Substitutions in an antibody Fv modelled against PqqD

The target is coenzyme PQQ synthesis protein D (PqqD) from Bacillota, possibly a single domain of it: MKLKNGIVTNSIDGESFAIATGEASKSFNGLIKNNPTAAYIFELLKTEQTEESIVKAMMDKYEVDEATVKADVNELLNLLKSKNLIEE

The starting antibody Fv is: VH: EVQLVQSGAEVKKPGSSVKVSCKASGGSISNFPISWVRQAPGQGLEWMGGISAMYDVTNYAQKFQGRVTITADESTSTAYMELSSLRSEDTAVYYCARVDSILGVRLYGIDSWGQGTLVTVSS VL: NFMLTQPHSVSESPGKTVTISCTRSSGNIGDHLVYWYQQRPGSAPTTVIYRGSKRPSGVPDRFSGSIDSSSNSASLTISGLKTEDEADYYCQSGDDSGKTGVFGGGTKLTVL

Backbone model:
Amino acid sequence: MKLKNGIVTNSIDGESFAIATGEASKSFNGLIKNNPTAAYIFELLKTEQTEESIVKAMMDKYEVDEATVKADVNELLNLLKSKNLIEE
Amino acid sequence: EVQLVQSGAEVKKPGSSVKVSCKASGGSISNFPISWVRQAPGQGLEWMGGISAMYDVTNYAQKFQGRVTITADESTSTAYMELSSLRSEDTAVYYCARVDSILGVRLYGIDSWGQGTLVTVSS
Amino acid sequence: NFMLTQPHSVSESPGKTVTISCTRSSGNIGDHLVYWYQQRPGSAPTTVIYRGSKRPSGVPDRFSGSIDSSSNSASLTISGLKTEDEADYYCQSGDDSGKTGVFGGGTKLTVL
């Protein structure tokens, strides 16, 4: 899975943002706000990923337990899929 | 450390609505979800719903669907819960709470509680 | 849709150990986060266990949380009971969709 074309990520004053453009804007209007931790996942999703590879990358980068990472990553991916922002 | 301060106690008549505010300090509701939980006198905790302003996501427990509205004002770092068509069984303490979500998306699992707002519904 | 079942009450003497169970009616409790809250009379709840087994800063190490997948339950264990531990205790977990949280019915702990 990866982000659909038309999602642009940026960082302003230490806060990360995602903006839906093109086809993606038809499914989600406006700025997708995220925290710095979520921004890392958006960067990973610029290329093909699995839920497992995202969880591993999060655990390698952050001091967070596997159960929490799995739960929150699953919820974020389900949200992005429901907004039609993911190419599967 | 985040603190959640709620609006004061209210007395309401059946059929009316109540809107409880929850102001966050020490952090912004743009960065973490807020859940709303109520507790009727002598009863347990009941999850009503939650909001992630970060993702513009709101979800409600089925029991309250159609009567509850949860909103957020990011400019004032204040969440709101409005419950309509009040009945006597809606007499309870209403809590707002910060959700312990590292990605800001999950709407359960609380790490900080507001002080509670007593809403009394009586004729 | 699921329920979390807790014993209605438990009691034990100071210095002893008590375990409060939280049994999930459907789905695998190990696939979800579990939180435990303490509520003293007249007060807002406070979090004593987060993410299944972790303690917030300021919570004594005599509080511990665990998950047992075989019984589909979570447990809060309080060792070295003190009279100040007398409170209501609630577990919370999420549904399979992650969109809602559910509380257990609560357990009144009496320390005699």
């Amino acid at each position: 899975m990866k982000l659909k074309n038309g999602i642009v990520t940026n960082s302003i004053d230490g806060e990360s943002f995602a903006i839906a453009t093109g086809e993606a804007s038809k499914s989600f209007n406006g700025l997708i706000k995220n925290n710095p931790t979520a921004a890392y996942i958006f960067e990973l999703l610029k290329t093909e990923q699995t839920e497992e590879s995202i969880v591993k990358a999060m655990m390698d980068k952050y001091e967070v337990d596997e159960a929490t990472v799995k739960a929150d990553v699953n919820e974020l991916l389900n949200l992005l899929k429901s907004k039609n922002l993911i190419e599967e | 450390e985040v603190q959640l301060v709620q609006s004061g106690a209210e007395v309401k008549k059946p059929g009316s609505s109540v809107k409880v505010s929850c102001k966050a300090s020490g952090g912004s509701i743009s960065n973490f979800p807020i859940s709303w939980v109520r507790q009727a006198p002598g009863q347990g905790l009941e999850w009503m719903g939650g909001i992630s302003a970060m993702y513009d996501v709101t979800n409600y427990a089925q029991k309250f669907q159609g009567r509850v509205t949860i909103t957020a004002d990011e400019s004032t770092s204040t969440a709101y819960m409005e419950l309509s068509s009040l009945r006597s069984e809606d007499t309870a303490v209403y809590y707002c709470a910060r959700v312990d979500s590292i990605l800001g998306v999950r709407l359960y699992g609380i790490d900080s509680w507001g002080q509670g707002t007593l809403v009394t519904v009586s004729s | 849709n699921f329920m979390l079942t807790q014993p209605h009450s438990v009691s034990e003497s100071p210095g002893k150990t008590v375990t409060i169970s939280c049994t999930r009616s459907s789905g695998n409790i190990g696939d979800h986060l579990v939180y435990w809250y303490q509520q003293r009379p007249g007060s807002a709840p406070t979090t004593v266990i987060y993410r299944g087994s972790k303690r917030p800063s300021g919570v004594p190490d005599r509080f511990s949380g665990s998950i047992d997948s075989s019984s589909n339950s979570a447990s809060l264990t309080i060792s070295g009971l003190k009279t100040e531990d007398e409170a209501d205790y609630y577990c919370q977990s999420g549904d399979d969709s992650g969109k809602t949280g559910v509380f257990g019915g609560g357990t009144k702990l009496t320390v005699l």

The site is a largely helical surface. Target T37, A38, I41, V73 and L76 form a mostly nonpolar patch, with L79 nearby and acidic D65, D72 and E75 alongside. At the start, CDR-H3 lies over this patch, CDR-H2 reaches target K33 to N35, L76 and L79, and the light chain meets the stretch from target D65 to E75.

Binder residues are marked heavy or light, and numbering runs sequentially along each chain, not by an antibody scheme. All structures and outcomes here are computed predictions, and none comes from an assay.

Candidate 1 combines heavy M54→Q and Y55→L in CDR-H2 with heavy I102→H in CDR-H3. The modelled interaction gets much weaker. Originally, heavy M54 rests against target K33 to N35, heavy Y55 against target L76 and L79, and heavy I102 against target V64, T68, V69 and D72. The variant cannot be placed reliably. Lost nonpolar packing is a plausible cause, but no single substitution can be blamed.

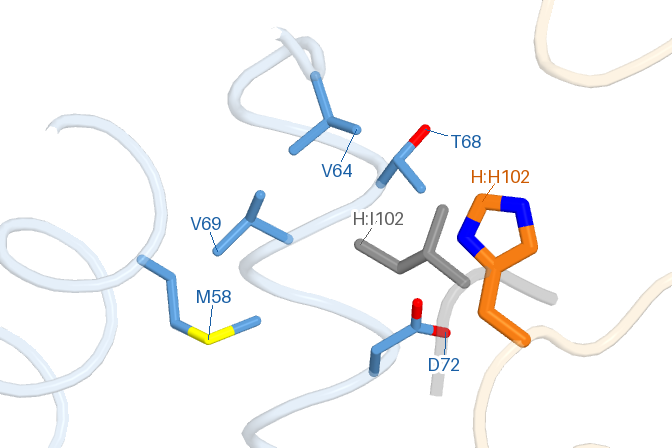
Heavy I102→H beside target M58, V64, T68, V69 and D72, with the old side chain gray, the new one orange and target residues blue. In every panel, a dashed line is a polar contact in that particular model; some don't hold up in repeat predictions, and the text doesn't count them.

Candidate 2 makes heavy L103→Y in CDR-H3, and predicted binding is greatly reduced. The leucine sits among target T37, A38, I41, D72, V73 and L76. With tyrosine there is no dependable model of the complex, which suggests that the larger ring is hard to accommodate with the rest of the binder as it stands.

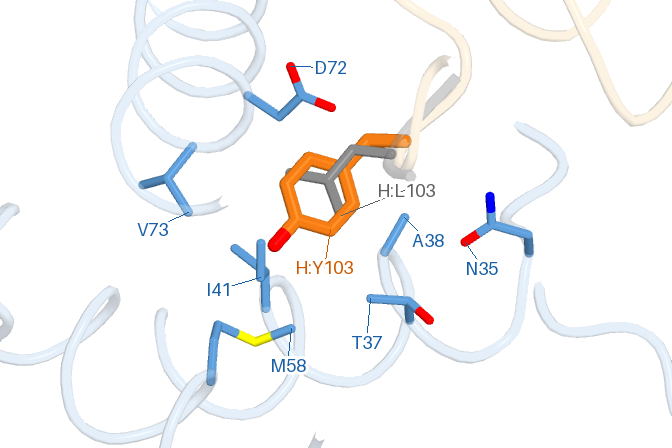
Heavy L103→Y with target T37, A38, I41, M58, D72 and V73.

Candidate 3, heavy S101→I in CDR-H3, is inferior by the score. Serine only grazes target D72, and isoleucine only grazes target N35. Heavy Y55 picks up target F28, but heavy I102 loses its backbone hydrogen bond to target D72, and heavy V105 and light L33 lose target L79 and A67 respectively. The branched side chain may disturb the loop while adding little itself.

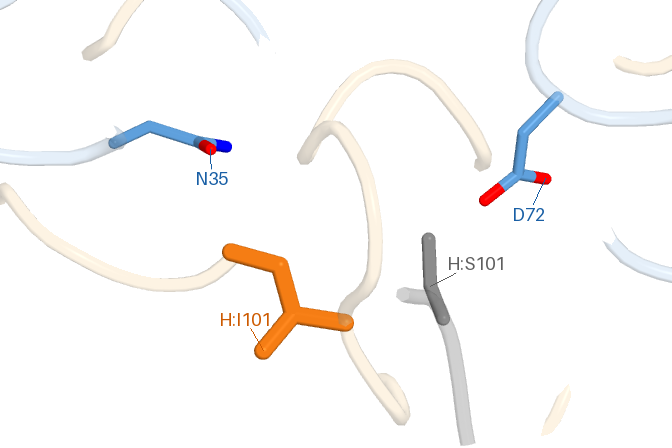
Heavy S101→I with target N35 and D72.

Candidate 4 carries heavy Y55→V, which is predicted to be very harmful. The tyrosine ring covers target L76 and L79, and the valine variant finds no convincing placement. The starting interface may depend on the reach of that ring.

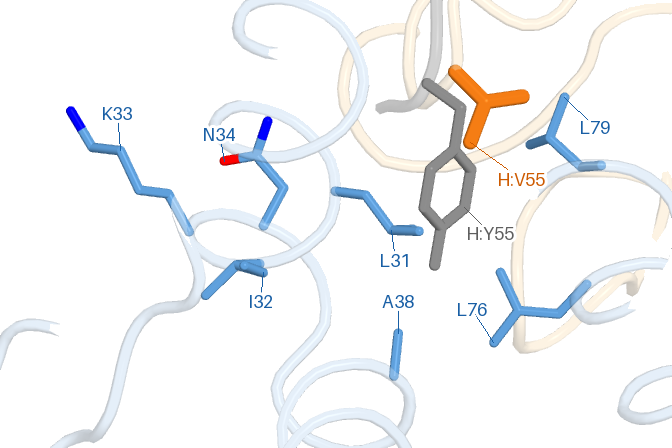
Heavy Y55→V with target L31 to N34, A38, L76 and L79.

Candidate 5 tries heavy Y55→R, and the modelled interaction becomes far weaker. The complex is too uncertain to assign new contacts. A flexible, charged side chain is probably a poor replacement for a ring lying against target L76 and L79.

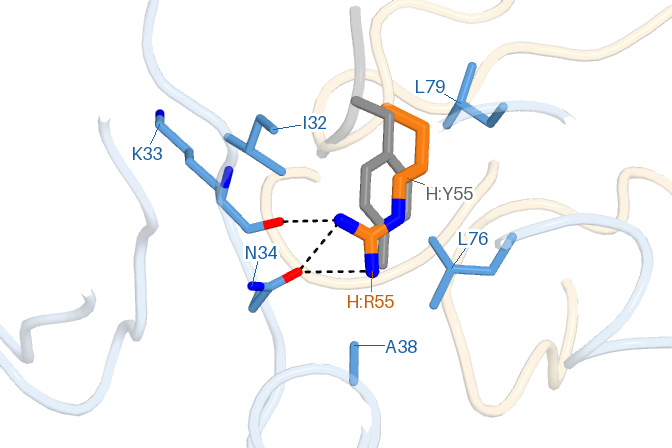
Heavy Y55→R with target I32 to N34, A38, L76 and L79.

Candidate 6 is heavy S101→R. Predicted binding is reduced. Where serine skims target D72, arginine hydrogen bonds to the backbone of target N34. However, heavy I102 loses its backbone hydrogen bonds to target N35 and D72, and heavy M54 leaves target N35. The new bond apparently does not repay the loss of the loop's anchoring.

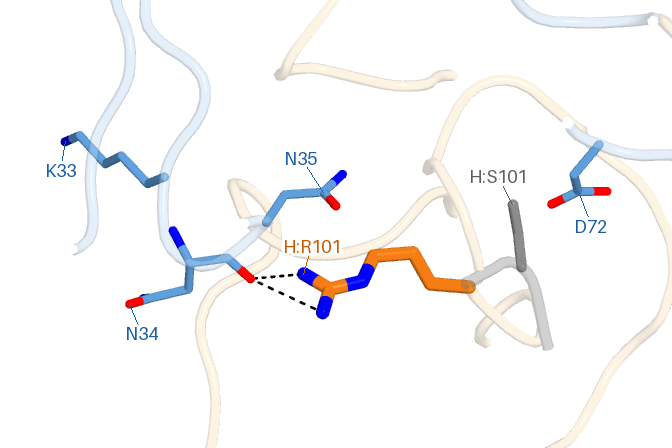
Heavy S101→R with target K33, N34, N35 and D72.

Candidate 7, still built on the starting design, combines heavy I102→N, heavy L103→Y and, in CDR-L1, light L33→Q. The modelled interaction gets stronger, and this becomes the best design so far. Heavy Y103 keeps the leucine's partners and also reaches target M58. Heavy N102 gives up target V64, T68 and V69, keeps the backbone bond to target N35, and replaces the one to target D72 with a side-chain hydrogen bond. Light L33 lay against target A67, T68 and A71, whereas glutamine only brushes A71 and E75.

The binder also shifts: heavy R106 moves its salt bridge from target D72 to E75, light R51 pairs with target D72, and heavy V57 leaves target L79. Since the tyrosine alone was harmful, one or both companions probably help it fit. All three substitutions carry forward.

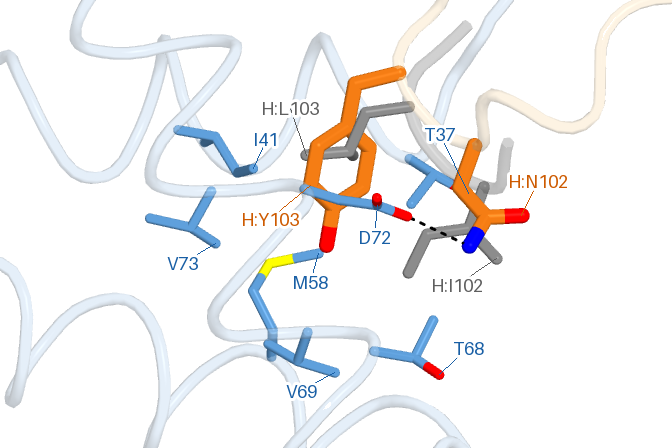
Heavy L103→Y and I102→N with target T37, I41, M58, T68, V69, D72 and V73.

Candidate 8 adds heavy S101→N and is far inferior by the score. Neither residue does much directly, with serine now skimming target E75 and asparagine target D72. Yet the binder moves, heavy N102 loses its hydrogen bond to target D72, and heavy Y103 comes away from target V73 and L76. Heavy V57 and R106 recover their starting contacts, which seems not to offset the poorer seating of the tyrosine.

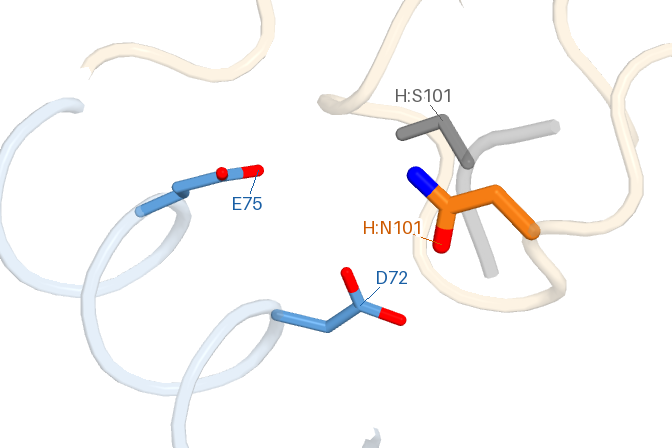
Heavy S101→N with target D72 and E75.

Candidate 9 is the reversion light Q33→L, and it is predicted to be harmful. Leucine packs against target A71 more closely than glutamine does, but the binder shifts. Heavy M54, Y55 and Y103 lose target N35, L76 and M58 respectively. This isolates a benefit of light Q33 in this background, perhaps through the orientation it allows the heavy chain.

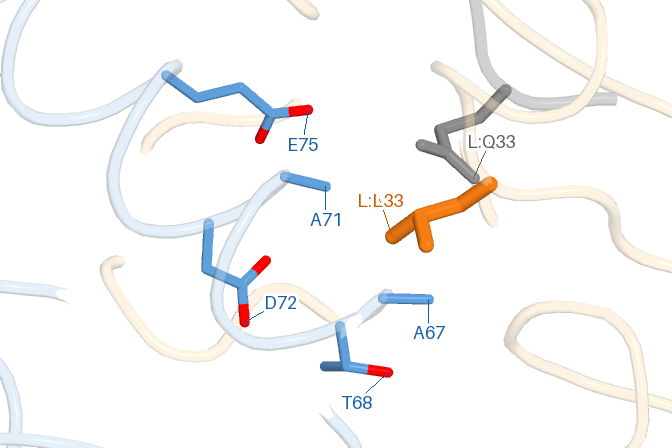
Light Q33→L with target A67, T68, A71, D72 and E75.

Candidate 10 brings together heavy A53→S, Y55→A and Y103→Q. Predicted binding falls sharply. Heavy A53, in CDR-H2, has no steady partner, but heavy Y55 covers target F42, L76 and L79, and heavy Y103 fills the nonpolar patch. No trustworthy complex emerges. Removing both rings probably strips too much packing, though the effects cannot be separated.

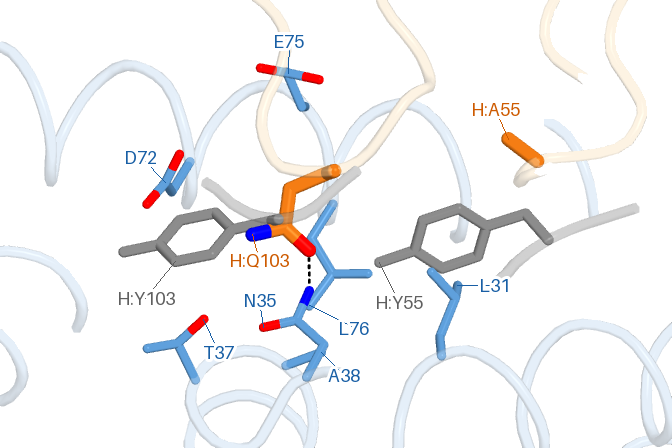
Heavy Y103→Q and Y55→A with target L31, N35, T37, A38, D72, E75 and L76.

With candidate 11, heavy Y103→W, the modelled interaction gets much weaker. Tyrosine already extends across the patch to target M58, and the tryptophan variant has no reliable placement. Its wider double ring may exceed the available space.

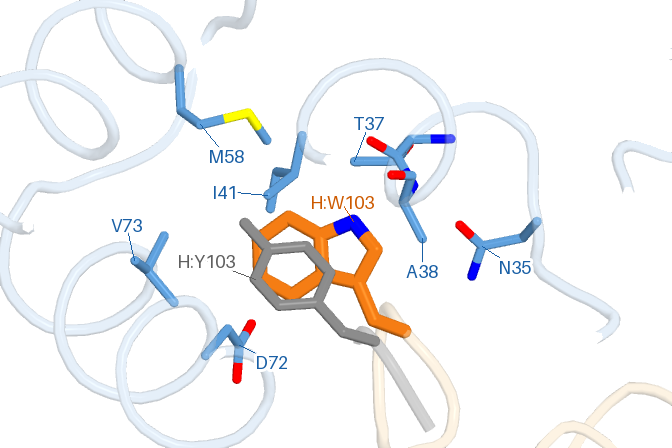
Heavy Y103→W with target T37, A38, I41, M58, D72 and V73.

Candidate 12 makes heavy R106→H in CDR-H3, and predicted binding is reduced. Histidine still lies against target E75, but a hydrogen bond replaces the salt bridge. As the binder shifts, light R51 loses its salt bridge to target D72 and light K54 its hydrogen bond to target T68. New heavy-chain contacts with target F28, N29 and N34 do not compensate, suggesting that charge pairing matters more here.

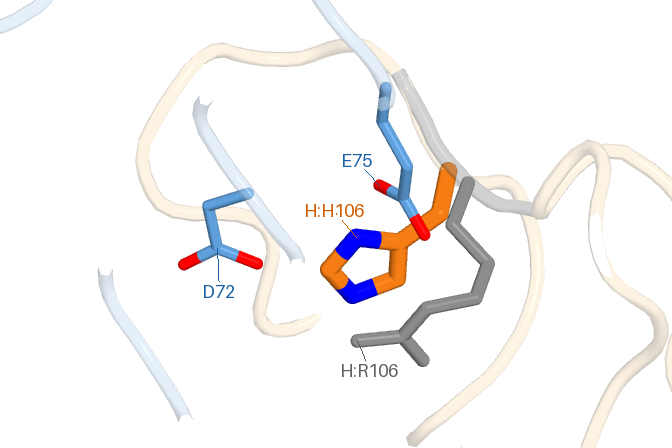
Heavy R106→H with target D72 and E75.

Candidate 13, heavy N102→L, is superior by the score and becomes the best design so far. Leucine gives up the side-chain hydrogen bond to target D72 but restores the backbone one, keeps the bond to target N35, and adds packing against target T68. Heavy R106 now pairs with both target D72 and E75. A nonpolar side chain seems to suit this position, with the backbone supplying the polar contacts.

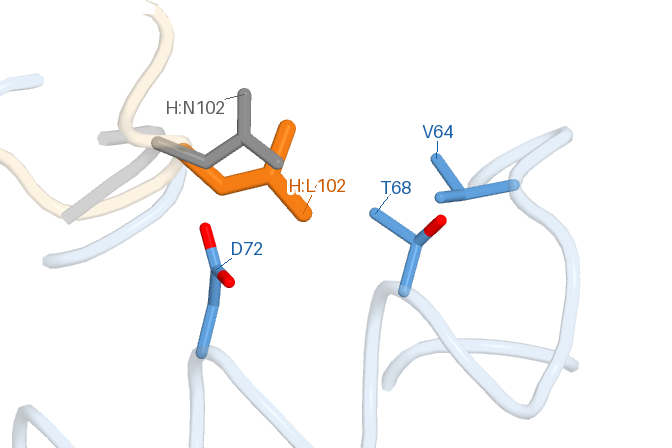
Heavy N102→L with target V64, T68 and D72.

Candidate 14 combines heavy N31→G in CDR-H1 with heavy S101→G and Y103→H. The set is predicted to be very harmful. Heavy G31 keeps a backbone bond to target N35 but loses the packing there, and heavy G101, like the serine, hardly meets the target. Histidine hydrogen bonds to the backbone of target D72 but no longer reaches target T37, I41, M58 or V73. CDR-H2 contacts also rearrange. The underfilled patch is a likely cause, although the glycines may also loosen their loops.

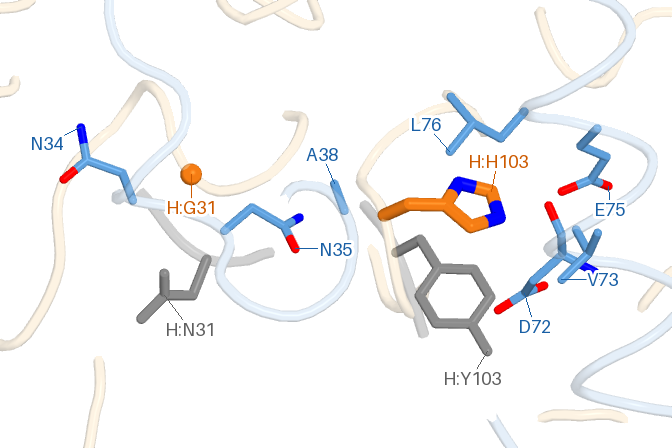
Heavy Y103→H and N31→G with target N34, N35, A38, D72, V73, E75 and L76.

Candidate 15 is heavy A53→L, and predicted binding is essentially unchanged. Neither side chain makes lasting contact with the target, which may be why the extra bulk is harmless. The substitution is not kept.

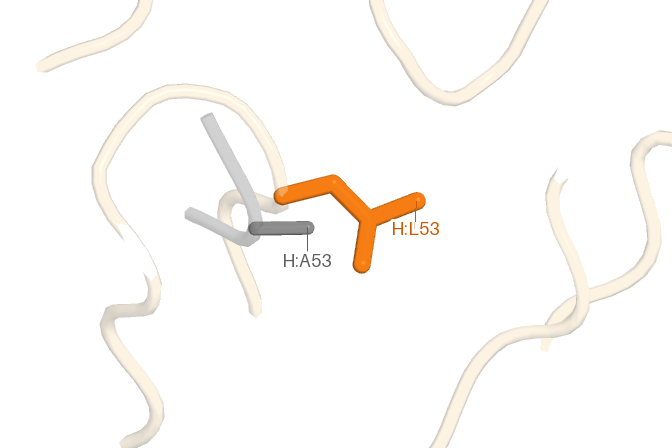
Heavy A53→L, with no target residue near enough to be drawn.

In candidate 16, heavy R106→Y, the modelled interaction weakens greatly. Arginine forms salt bridges with target D72 and E75, which neutral tyrosine cannot do, and the variant has no credible bound arrangement. As with histidine, the loss of a firm positive charge is the likely reason.

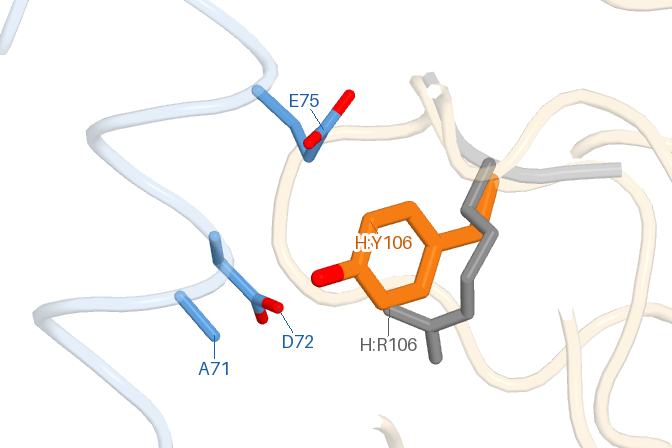
Heavy R106→Y with target A71, D72 and E75.

Candidate 17 applies heavy Y55→V to the best design so far. Predicted binding is improved, and the substitution is kept. Tyrosine touches target I32, L76 and L79, while valine retains only L79. Heavy N31 loses its hold on target N35, and heavy M54 its backbone bond with target K33. Meanwhile heavy Y103 gains packing against target N35 and a hydrogen bond to target T37. The same substitution was very harmful in candidate 4. With heavy L102, heavy Y103 and light Q33 present, a smaller residue here may let CDR-H3 settle more fully.

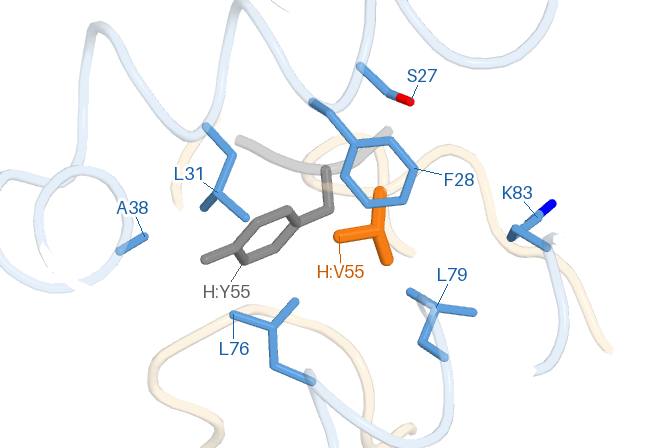
Heavy Y55→V with target S27, F28, L31, A38, L76, L79 and K83.

Candidate 17 is the best design overall. It differs from the start by heavy Y55→V, I102→L and L103→Y and light L33→Q. Its predicted binding is greatly improved over the start, and its interface is modelled with confidence.

Its sequence is: VH: EVQLVQSGAEVKKPGSSVKVSCKASGGSISNFPISWVRQAPGQGLEWMGGISAMVDVTNYAQKFQGRVTITADESTSTAYMELSSLRSEDTAVYYCARVDSLYGVRLYGIDSWGQGTLVTVSS VL: NFMLTQPHSVSESPGKTVTISCTRSSGNIGDHQVYWYQQRPGSAPTTVIYRGSKRPSGVPDRFSGSIDSSSNSASLTISGLKTEDEADYYCQSGDDSGKTGVFGGGTKLTVL

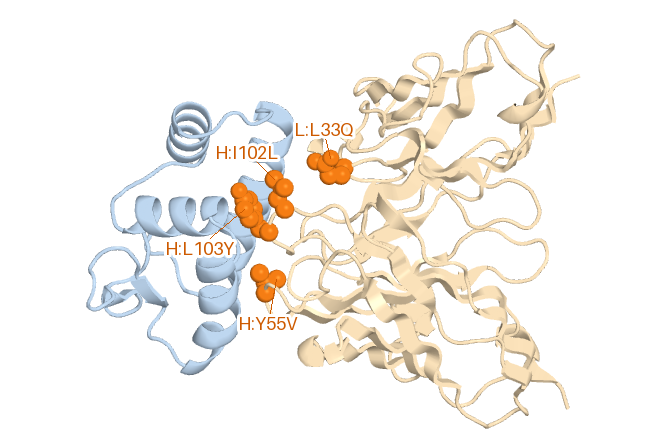
The whole final complex, with the target pale blue, the binder pale orange and the side chains that differ from the start as orange spheres.

The predictions favor an interface carried by CDR-H3. Heavy 103 does best as a tyrosine spanning target T37, A38, I41, V73 and L76, provided the surrounding residues accommodate it. Tryptophan is disfavored there, as are the combinations containing histidine or glutamine. At heavy 102, leucine is preferred to asparagine, with its backbone bonded to target N35 and D72. Heavy V105 and V55 supply compact nonpolar contact with target L79, although valine at heavy 55 is favored only once the other substitutions are in place.

Along the acidic edge, the predictions favor positive charge: heavy R106 against target D72 and E75, and, from CDR-L2, light R51 against target D72 and light K54 against target D65. Of these, only heavy R106 is tested by substitution. Glutamine is preferred to leucine at light 33 despite making less contact. The models disfavor enlarging heavy S101, replacing the charge at heavy 106, and gaining peripheral contacts at the expense of the CDR-H3 backbone bonds. They also argue against judging heavy 55 or 103 in isolation, since the same substitution at either can be predicted to harm one design and improve another.